# Side-chain changes in a minibinder against a Fido domain

The target was the Fido domain of uridine 5'-monophosphate transferase from Xanthomonas campestris pv. campestris.

Target sequence: ITLDRIFKLNQLLLPEGDDDNDPIGGQLRKVGIQAAPSNTWTECRYPPPETLKDEMAKFSGWLEHSEQQAHARDALGHIEFAAQLHQRLVSLHPFDDANGRTARLAMDWALQRHGLPPAPPVGEASRLPASFLGGKRVSPEKVVLETLEGIATVMNQ

Starting binder sequence: VSERERRHRRLFFEFKLMLKRFGLTRESKRRLIRIFNKVFGDDDDDDFKFYDEDLSEEEIEAAFRR

Backbone model:
């Protein structure tokens, strides 16, 4: 999994643009975005456009480093990576649209490439950015447990 | 032992069995214990939240045999 391929996932989820020089999907957003009306999501702050490029560089470095270690992980390690991949993407909100769908596809791809089932969302931590829920950060451990619960649900069907 | 605690211990055992199907290391088992304690541990009382980091599988299974 690379940043370039995540951009391609977003591009595939959105219709093609009318102009090849300005495609709709697969590009960093150029405007500030909040996930919902301010009275509902006042604690959810996505990186402003002027810092987004630097934040994406940090994410790309983490992704590259994590992928270099993928062969040494067991099943819990793969699940932890997939949960972190999802949480980081929804928290960065890098695209104009389809950020949630892109993040879920990337997470399920990270699981399925190692023979693990997909992890449908089962709680708020699985669906929400790290900075949500009343201004308190959603813990990485809670995201991992909800991911495990999602996988267990699929396996028990 | 509370009903909530018993449920969390059962959930831990279920996740451990699920992960064993795909391969689970000893270090990852200890990390799963830490993850459970962080999520389900109370902020005021550490006695329930704390599994001994050196707990063996036999000790954990004994707690669930009842």
């Amino acid at each position: 999994i690379t940043l370039d391929r995540i951009f391609k996932l977003n591009q595939l989820l959105l219709p093609e643009g009318d102009d090849d020089n300005d495609p709709i999907g697969g590009q960093l957003r150029k405007v500030g975005i909040q996930a919902a009306p301010s009275n509902t999501w006042t604690e959810c702050r996505y990186p402003p456009p002027e810092t987004l490029k630097d934040e994406m560089a940090k994410f790309s470095g983490w992704l590259e480093h994590s992928e270099q270690q993928a062969h040494a992980r067991d099943a819990l390690g793969h699940i932890e990576f997939a949960a972190q991949l999802h949480q980081r993407l929804v928290s960065l909100h890098p695209f104009d649209d389809a950020n949630g769908r892109t993040a879920r596809l990337a997470m399920d791809w990270a699981l399925q490439r190692h023979g693990l089932p997909p992890a449908p969302p089962v709680g708020e931590a699985s669906r929400l950015p790290a900075s949500f829920l009343g201004g308190k950060r959603v813990s990485p451990e809670k995201v991992v447990l909800e991911t495990l619960e999602g996988i267990a649900t699929v396996m028990n069907q | 032992v509370s009903e909530r605690e018993r449920r969390h211990r059962r959930l831990f055992f279920e996740f451990k069995l699920m992960l064993k199907r795909f391969g689970l290391t000893r270090e990852s088992k200890r990390r799963l214990i830490r993850i459970f304690n962080k999520v389900f541990g109370d902020d005021d009382d550490d006695d329930f939240k704390f599994y001994d980091e050196d707990l063996s599988e036999e000790e954990i299974e004994a707690a669930f045999r009842r």

All structures and binding effects described here came from computation rather than measurement.

## R21->H

For the R21->H mutant, changed in the binder's first helix, predicted binding was about the same. Neither version could be placed reliably on the target, so there were no contacts to compare. The starting design remained the template, the design on which the next changes were made.

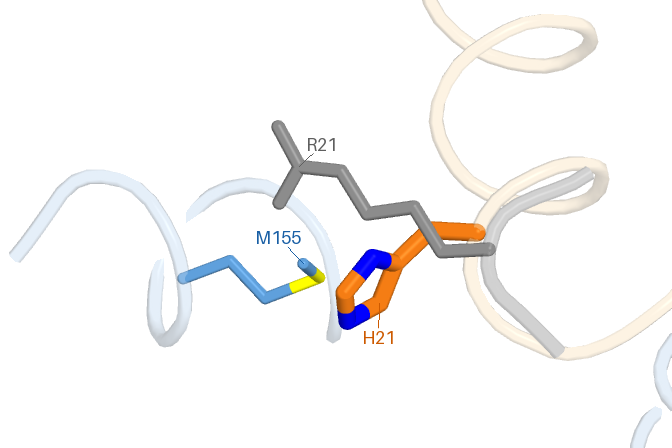
Binder change R21->H near target M155, with the old side chain gray, the new one orange and the target blue. The close-ups each come from a single predicted structure, whose polar contacts are dashed; the description keeps to bonds found in a majority of the models.

## F22->M and G23->H

Consider F22->M in the first helix with G23->H in the following loop. Together they hurt predicted binding. The binder still had no dependable placement, leaving the loss unexplained, and both changes were dropped.

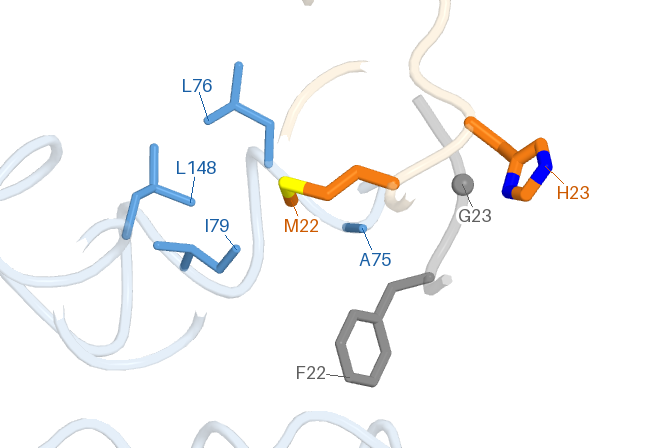
F22->M and G23->H, with the old binder laid onto the new pose, near target A75, L76, I79 and L148.

## F15->I and K38->I

The mutant combining F15->I and K38->I was predicted to bind better. A defined arrangement now emerged: binder I15, in the first helix, packed against target L148, while binder I38, in the second, lay against target E141.

Isoleucine is nonpolar and smaller than phenylalanine, so it may have fitted the target leucine more easily. It can also rest against the carbon portion of a glutamate. Neither change was tested alone, and both entered the template.

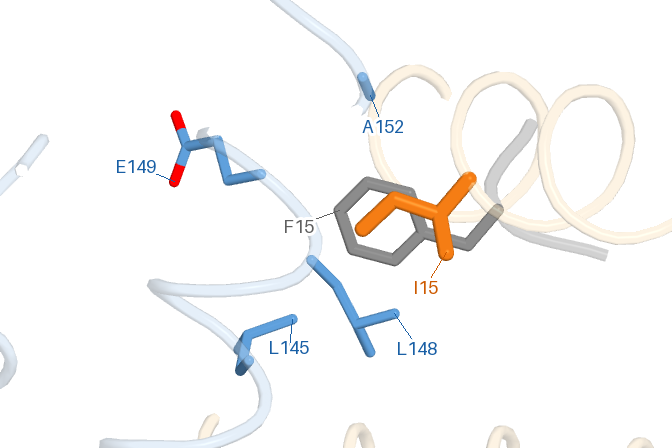
F15->I beside target L145, L148, E149 and A152.

## F22->V and I35->R

In the mutant with F22->V and I35->R, the binder's modelled hold was far weaker, and its placement became uncertain. Binder F22 had rested against target A75, L116 and M155, and binder I35, in the second helix, against target E141.

Valine may have been too short to replace the ring. Arginine could in principle pair with glutamate, but it may have put a charge where close packing was needed. Either change could have been responsible, and neither was kept.

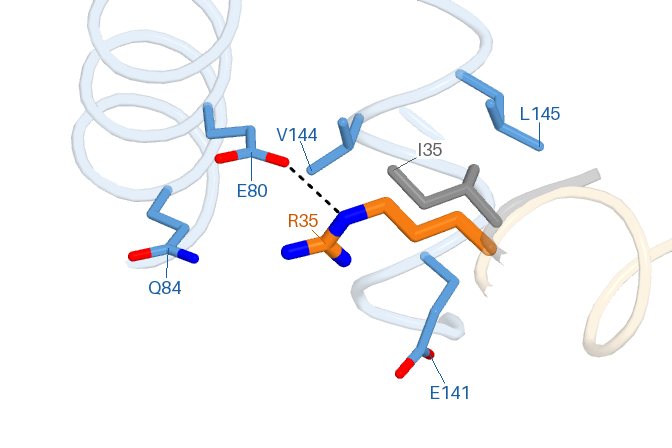
I35->R near target E80, Q84, E141, V144 and L145.

## I38->V and F40->Y

The binder carrying I38->V and F40->Y, both in the second helix, matched the template in predicted binding. Binder position 38 still met target E141, and position 40 still met target L145. These conservative changes apparently preserved the packing, and the template stayed as it was.

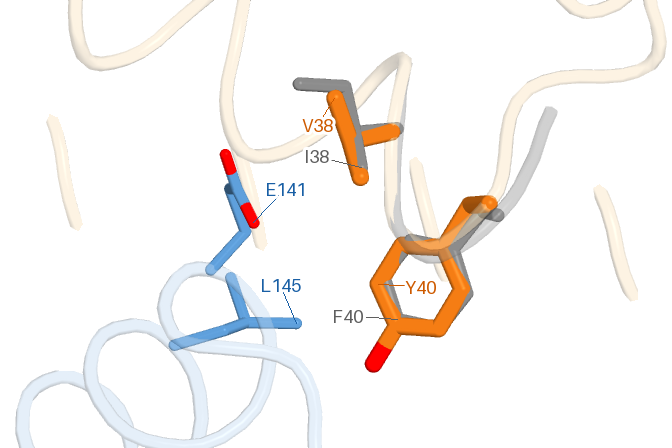
I38->V and F40->Y with target E141 and L145.

## R21->T

For the R21->T mutant, the computed interface was worse. Binder R21 had packed against target M155, which threonine only grazed. Arginine's long carbon chain probably supplied a reach that the short, branched threonine lacked. The earlier histidine change had been neutral, but in a binder without a defined placement. R21 was retained.

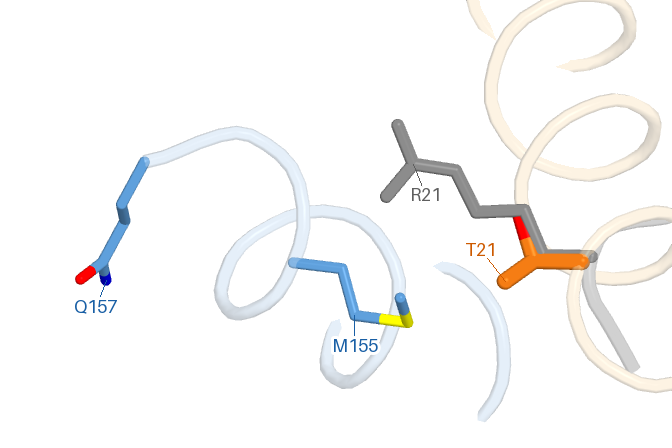
R21->T near target M155 and Q157.

## S28->G

Next came S28->G, in the second helix, and it helped predicted binding. Binder S28 had hydrogen-bonded to target D74 and packed against target L76, whereas glycine only brushed them.

The gains appeared elsewhere. Binder G23 formed a backbone-to-backbone hydrogen bond with target A75, and binder R31 formed a salt bridge with target D74. Removing the side chain may have let the loop and helix settle against the target, outweighing glycine's usual cost to helix stability. G28 joined the template.

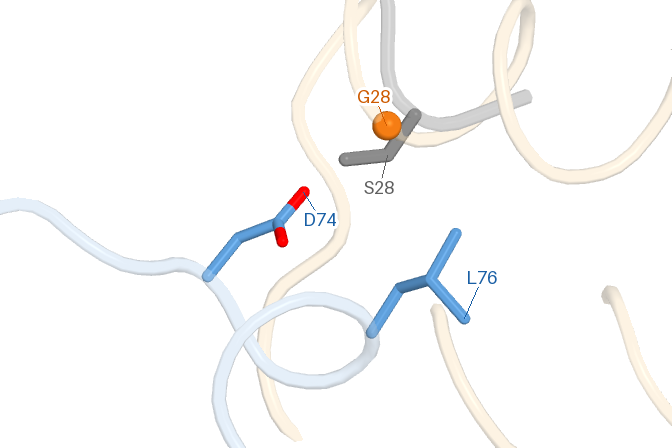
S28->G beside target D74 and L76.

## E14->R and F22->Q

With E14->R and F22->Q in its first helix, the mutant was predicted to bind worse. Binder E14 had skimmed target N156, while R14 hydrogen-bonded to target T153. Binder Q22 kept the phenylalanine's contacts with target L116 and M155, and binder I35 gained packing against target L145. However, binder R31 lost both its salt bridge to target D74 and its packing against target L76.

A polar amide plausibly suited the leucine and methionine less well than an aromatic ring, although its effect was not isolated. The pair was discarded.

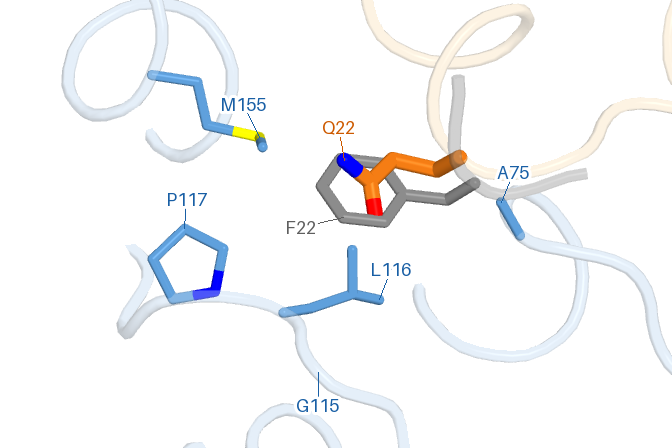
F22->Q among target A75, G115, L116, P117 and M155.

## E3->P and E57->D

In the mutant with E3->P and E57->D, the predicted hold was slightly stronger. Neither binder position 3, early in the first helix, nor 57, in the third, touched the target consistently before or after. The contacts did not explain this small gain, but both changes were carried forward.

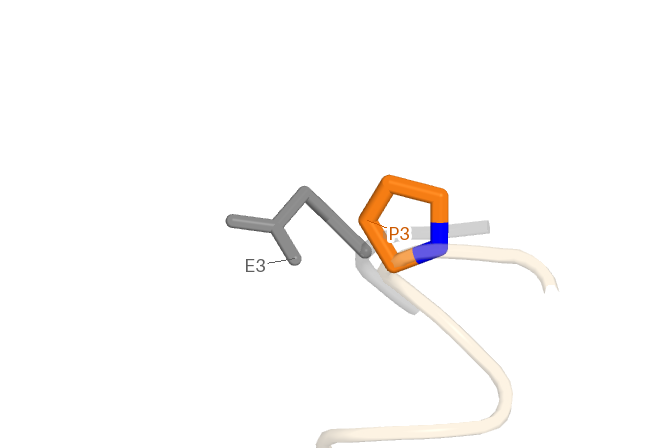
E3->P, with no target residue close enough to be drawn.

## L19->Y, R21->W, L24->H and T25->W

The binder carrying L19->Y, R21->W, L24->H and T25->W fell far below the template in predicted binding and could no longer be placed reliably. In the first helix, binder L19 had packed against target A75, L76 and L148, and binder R21 against target M155. In the loop, binder L24 had lightly touched target D74 and L76, while binder T25 had hydrogen-bonded to that aspartate through both backbone and side chain.

The bulky rings may have crowded this region, and tryptophan also removed the threonine hydroxyl. The individual effects could not be separated, and all four changes were dropped.

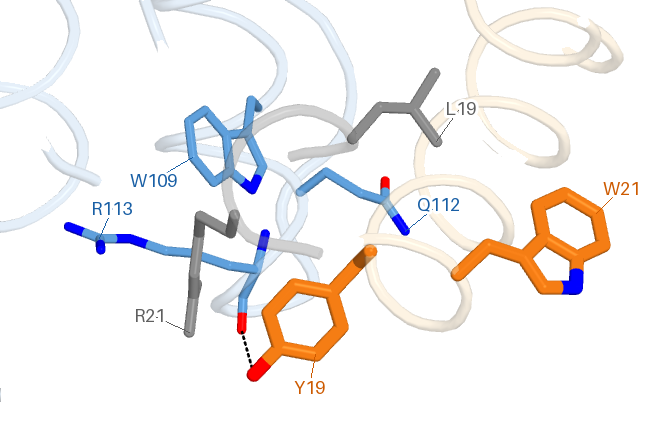
L19->Y and R21->W, with the old binder laid onto the new pose, near target W109, Q112 and R113.

## V1->M, E5->K, E14->R and F50->L

For the mutant with V1->M, E5->K, E14->R and F50->L, the computed interface was better. Binder loop positions 1 and 50 and helix position 5 made no lasting target contact in either version. Binder R14, like the glutamate before it, only skimmed target N156.

The binder's net charge shifted in the positive direction, but no direct contact accounted for the gain. All four changes entered the template. The presence of R14 here suggested that F22->Q had been the harmful member of the earlier pair.

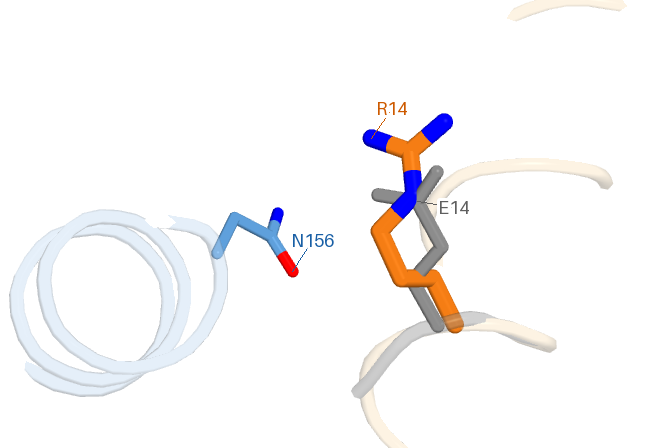
E14->R near target N156.

## L24->Y

Take L24->Y, in the loop after the first helix. It hurt predicted binding. Where leucine had brushed target D74 and L76, tyrosine packed against D74. Binder R14 also gained a hydrogen bond to target T153, and binder M18 and R31 gained packing against target I79 and E80, respectively.

These additions did not explain the loss, and they showed that extra contacts need not improve a design. L24 stayed.

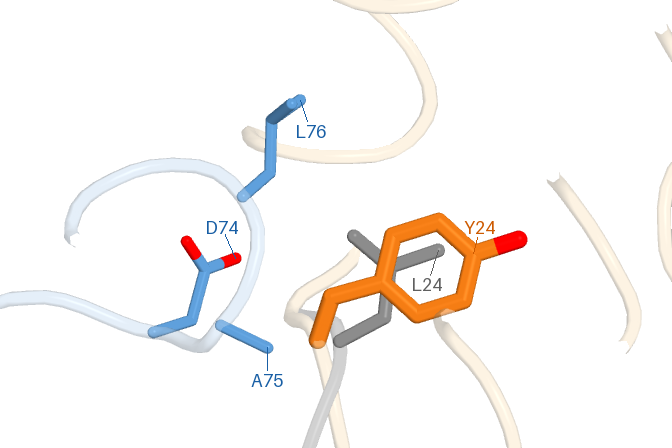
L24->Y beside target D74, A75 and L76.

## F40->Y and Y51->E

The mutant pairing F40->Y with Y51->E was expected to bind about as well as the template. Either ring at binder position 40 lay against target L145, again suggesting room for the hydroxyl. Binder loop position 51 had no persistent target contact with either residue. Neither change was adopted.

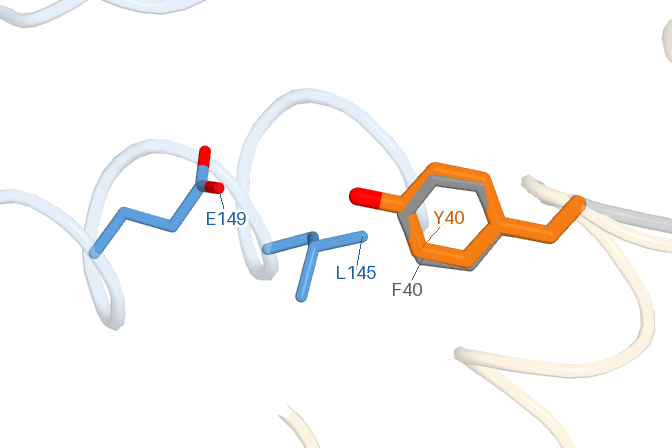
F40->Y near target L145 and E149.

## R14->S

In the R14->S mutant, the modelled hold was essentially unchanged. Serine gave up the arginine's glancing contact with target N156, implying that binder R14 contributed little by itself. The template kept arginine.

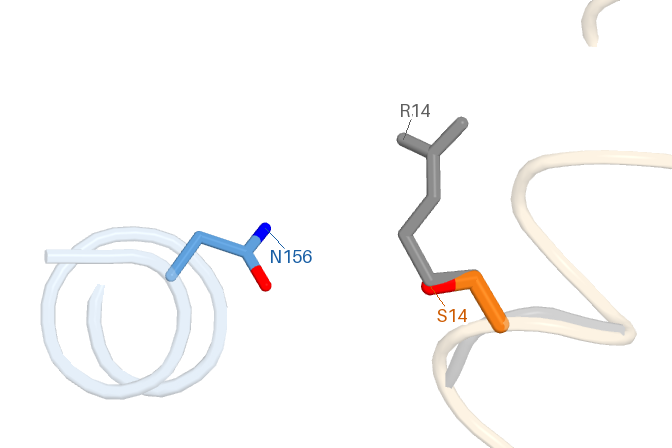
R14->S near target N156.

## G23->V and L32->I

The binder carrying G23->V and L32->I greatly underperformed the template in predicted binding and lost its defined placement. The backbone of binder G23 had hydrogen-bonded to that of target A75, while binder L32, in the second helix, had only grazed target L76 and L148.

Glycine can adopt backbone angles that valine tolerates poorly, so distortion of the loop was a plausible cause, although L32->I may have contributed. Both changes were rejected.

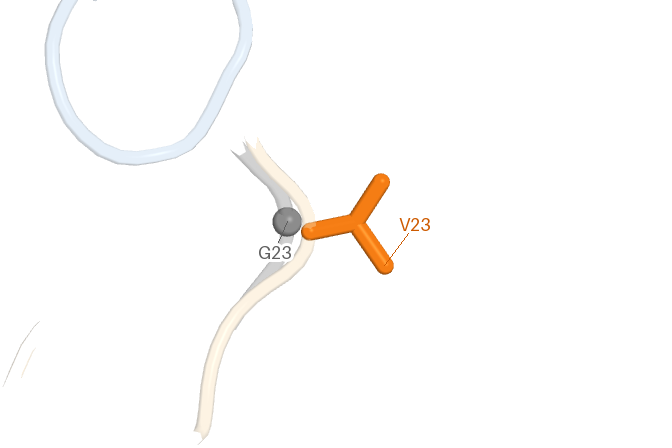
G23->V, with no target residue near enough to be drawn.

## The final design

The best design was the template that emerged from V1->M, E5->K, E14->R and F50->L. It also carried F15->I, K38->I, S28->G, E3->P and E57->D. It was predicted to bind far better than the start, with moderate confidence in the modelled interface.

Final binder sequence: MSPRKRRHRRLFFRIKLMLKRFGLTREGKRRLIRIFNIVFGDDDDDDFKLYDEDLSDEEIEAAFRR

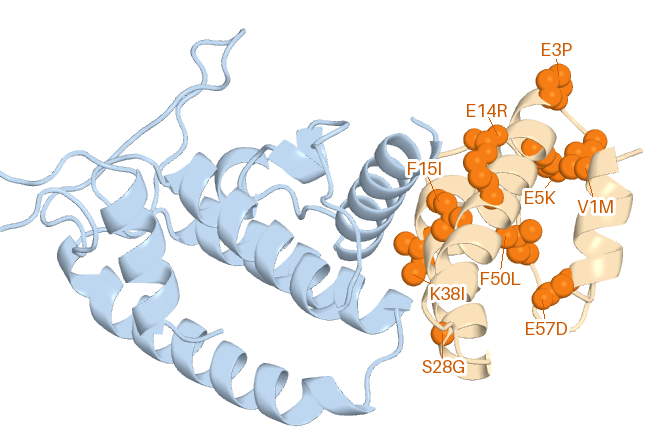
The final complex, with the target pale blue, the binder pale orange and side chains that differ from the start as orange spheres.

## What the target wanted from a binder

The predictions favored nonpolar packing from two helices. In the first, binder I15 and L19 met target L148, while binder M18, F22 and the long side chain of R21 gathered around target M155. In the second, binder I35, I38 and V39 lay against target E141, and binder F36 and F40 against target L145. Valine at binder position 38 and tyrosine at 40 were tolerated.

Around the connecting loop, the predictions favored small residues and specific polar partners: binder G23 for the backbone bond to target A75, glycine at binder position 28, binder T25 for hydrogen bonding to target D74, and binder R31 for salt bridges to target D74 and E80.

They disfavored threonine at binder position 21 and tyrosine at 24. Less certainly, because the changes came in groups, they argued against a small or polar residue at binder position 22, a charge at 35, bulky rings at 19 and 25, and replacing the glycine at 23.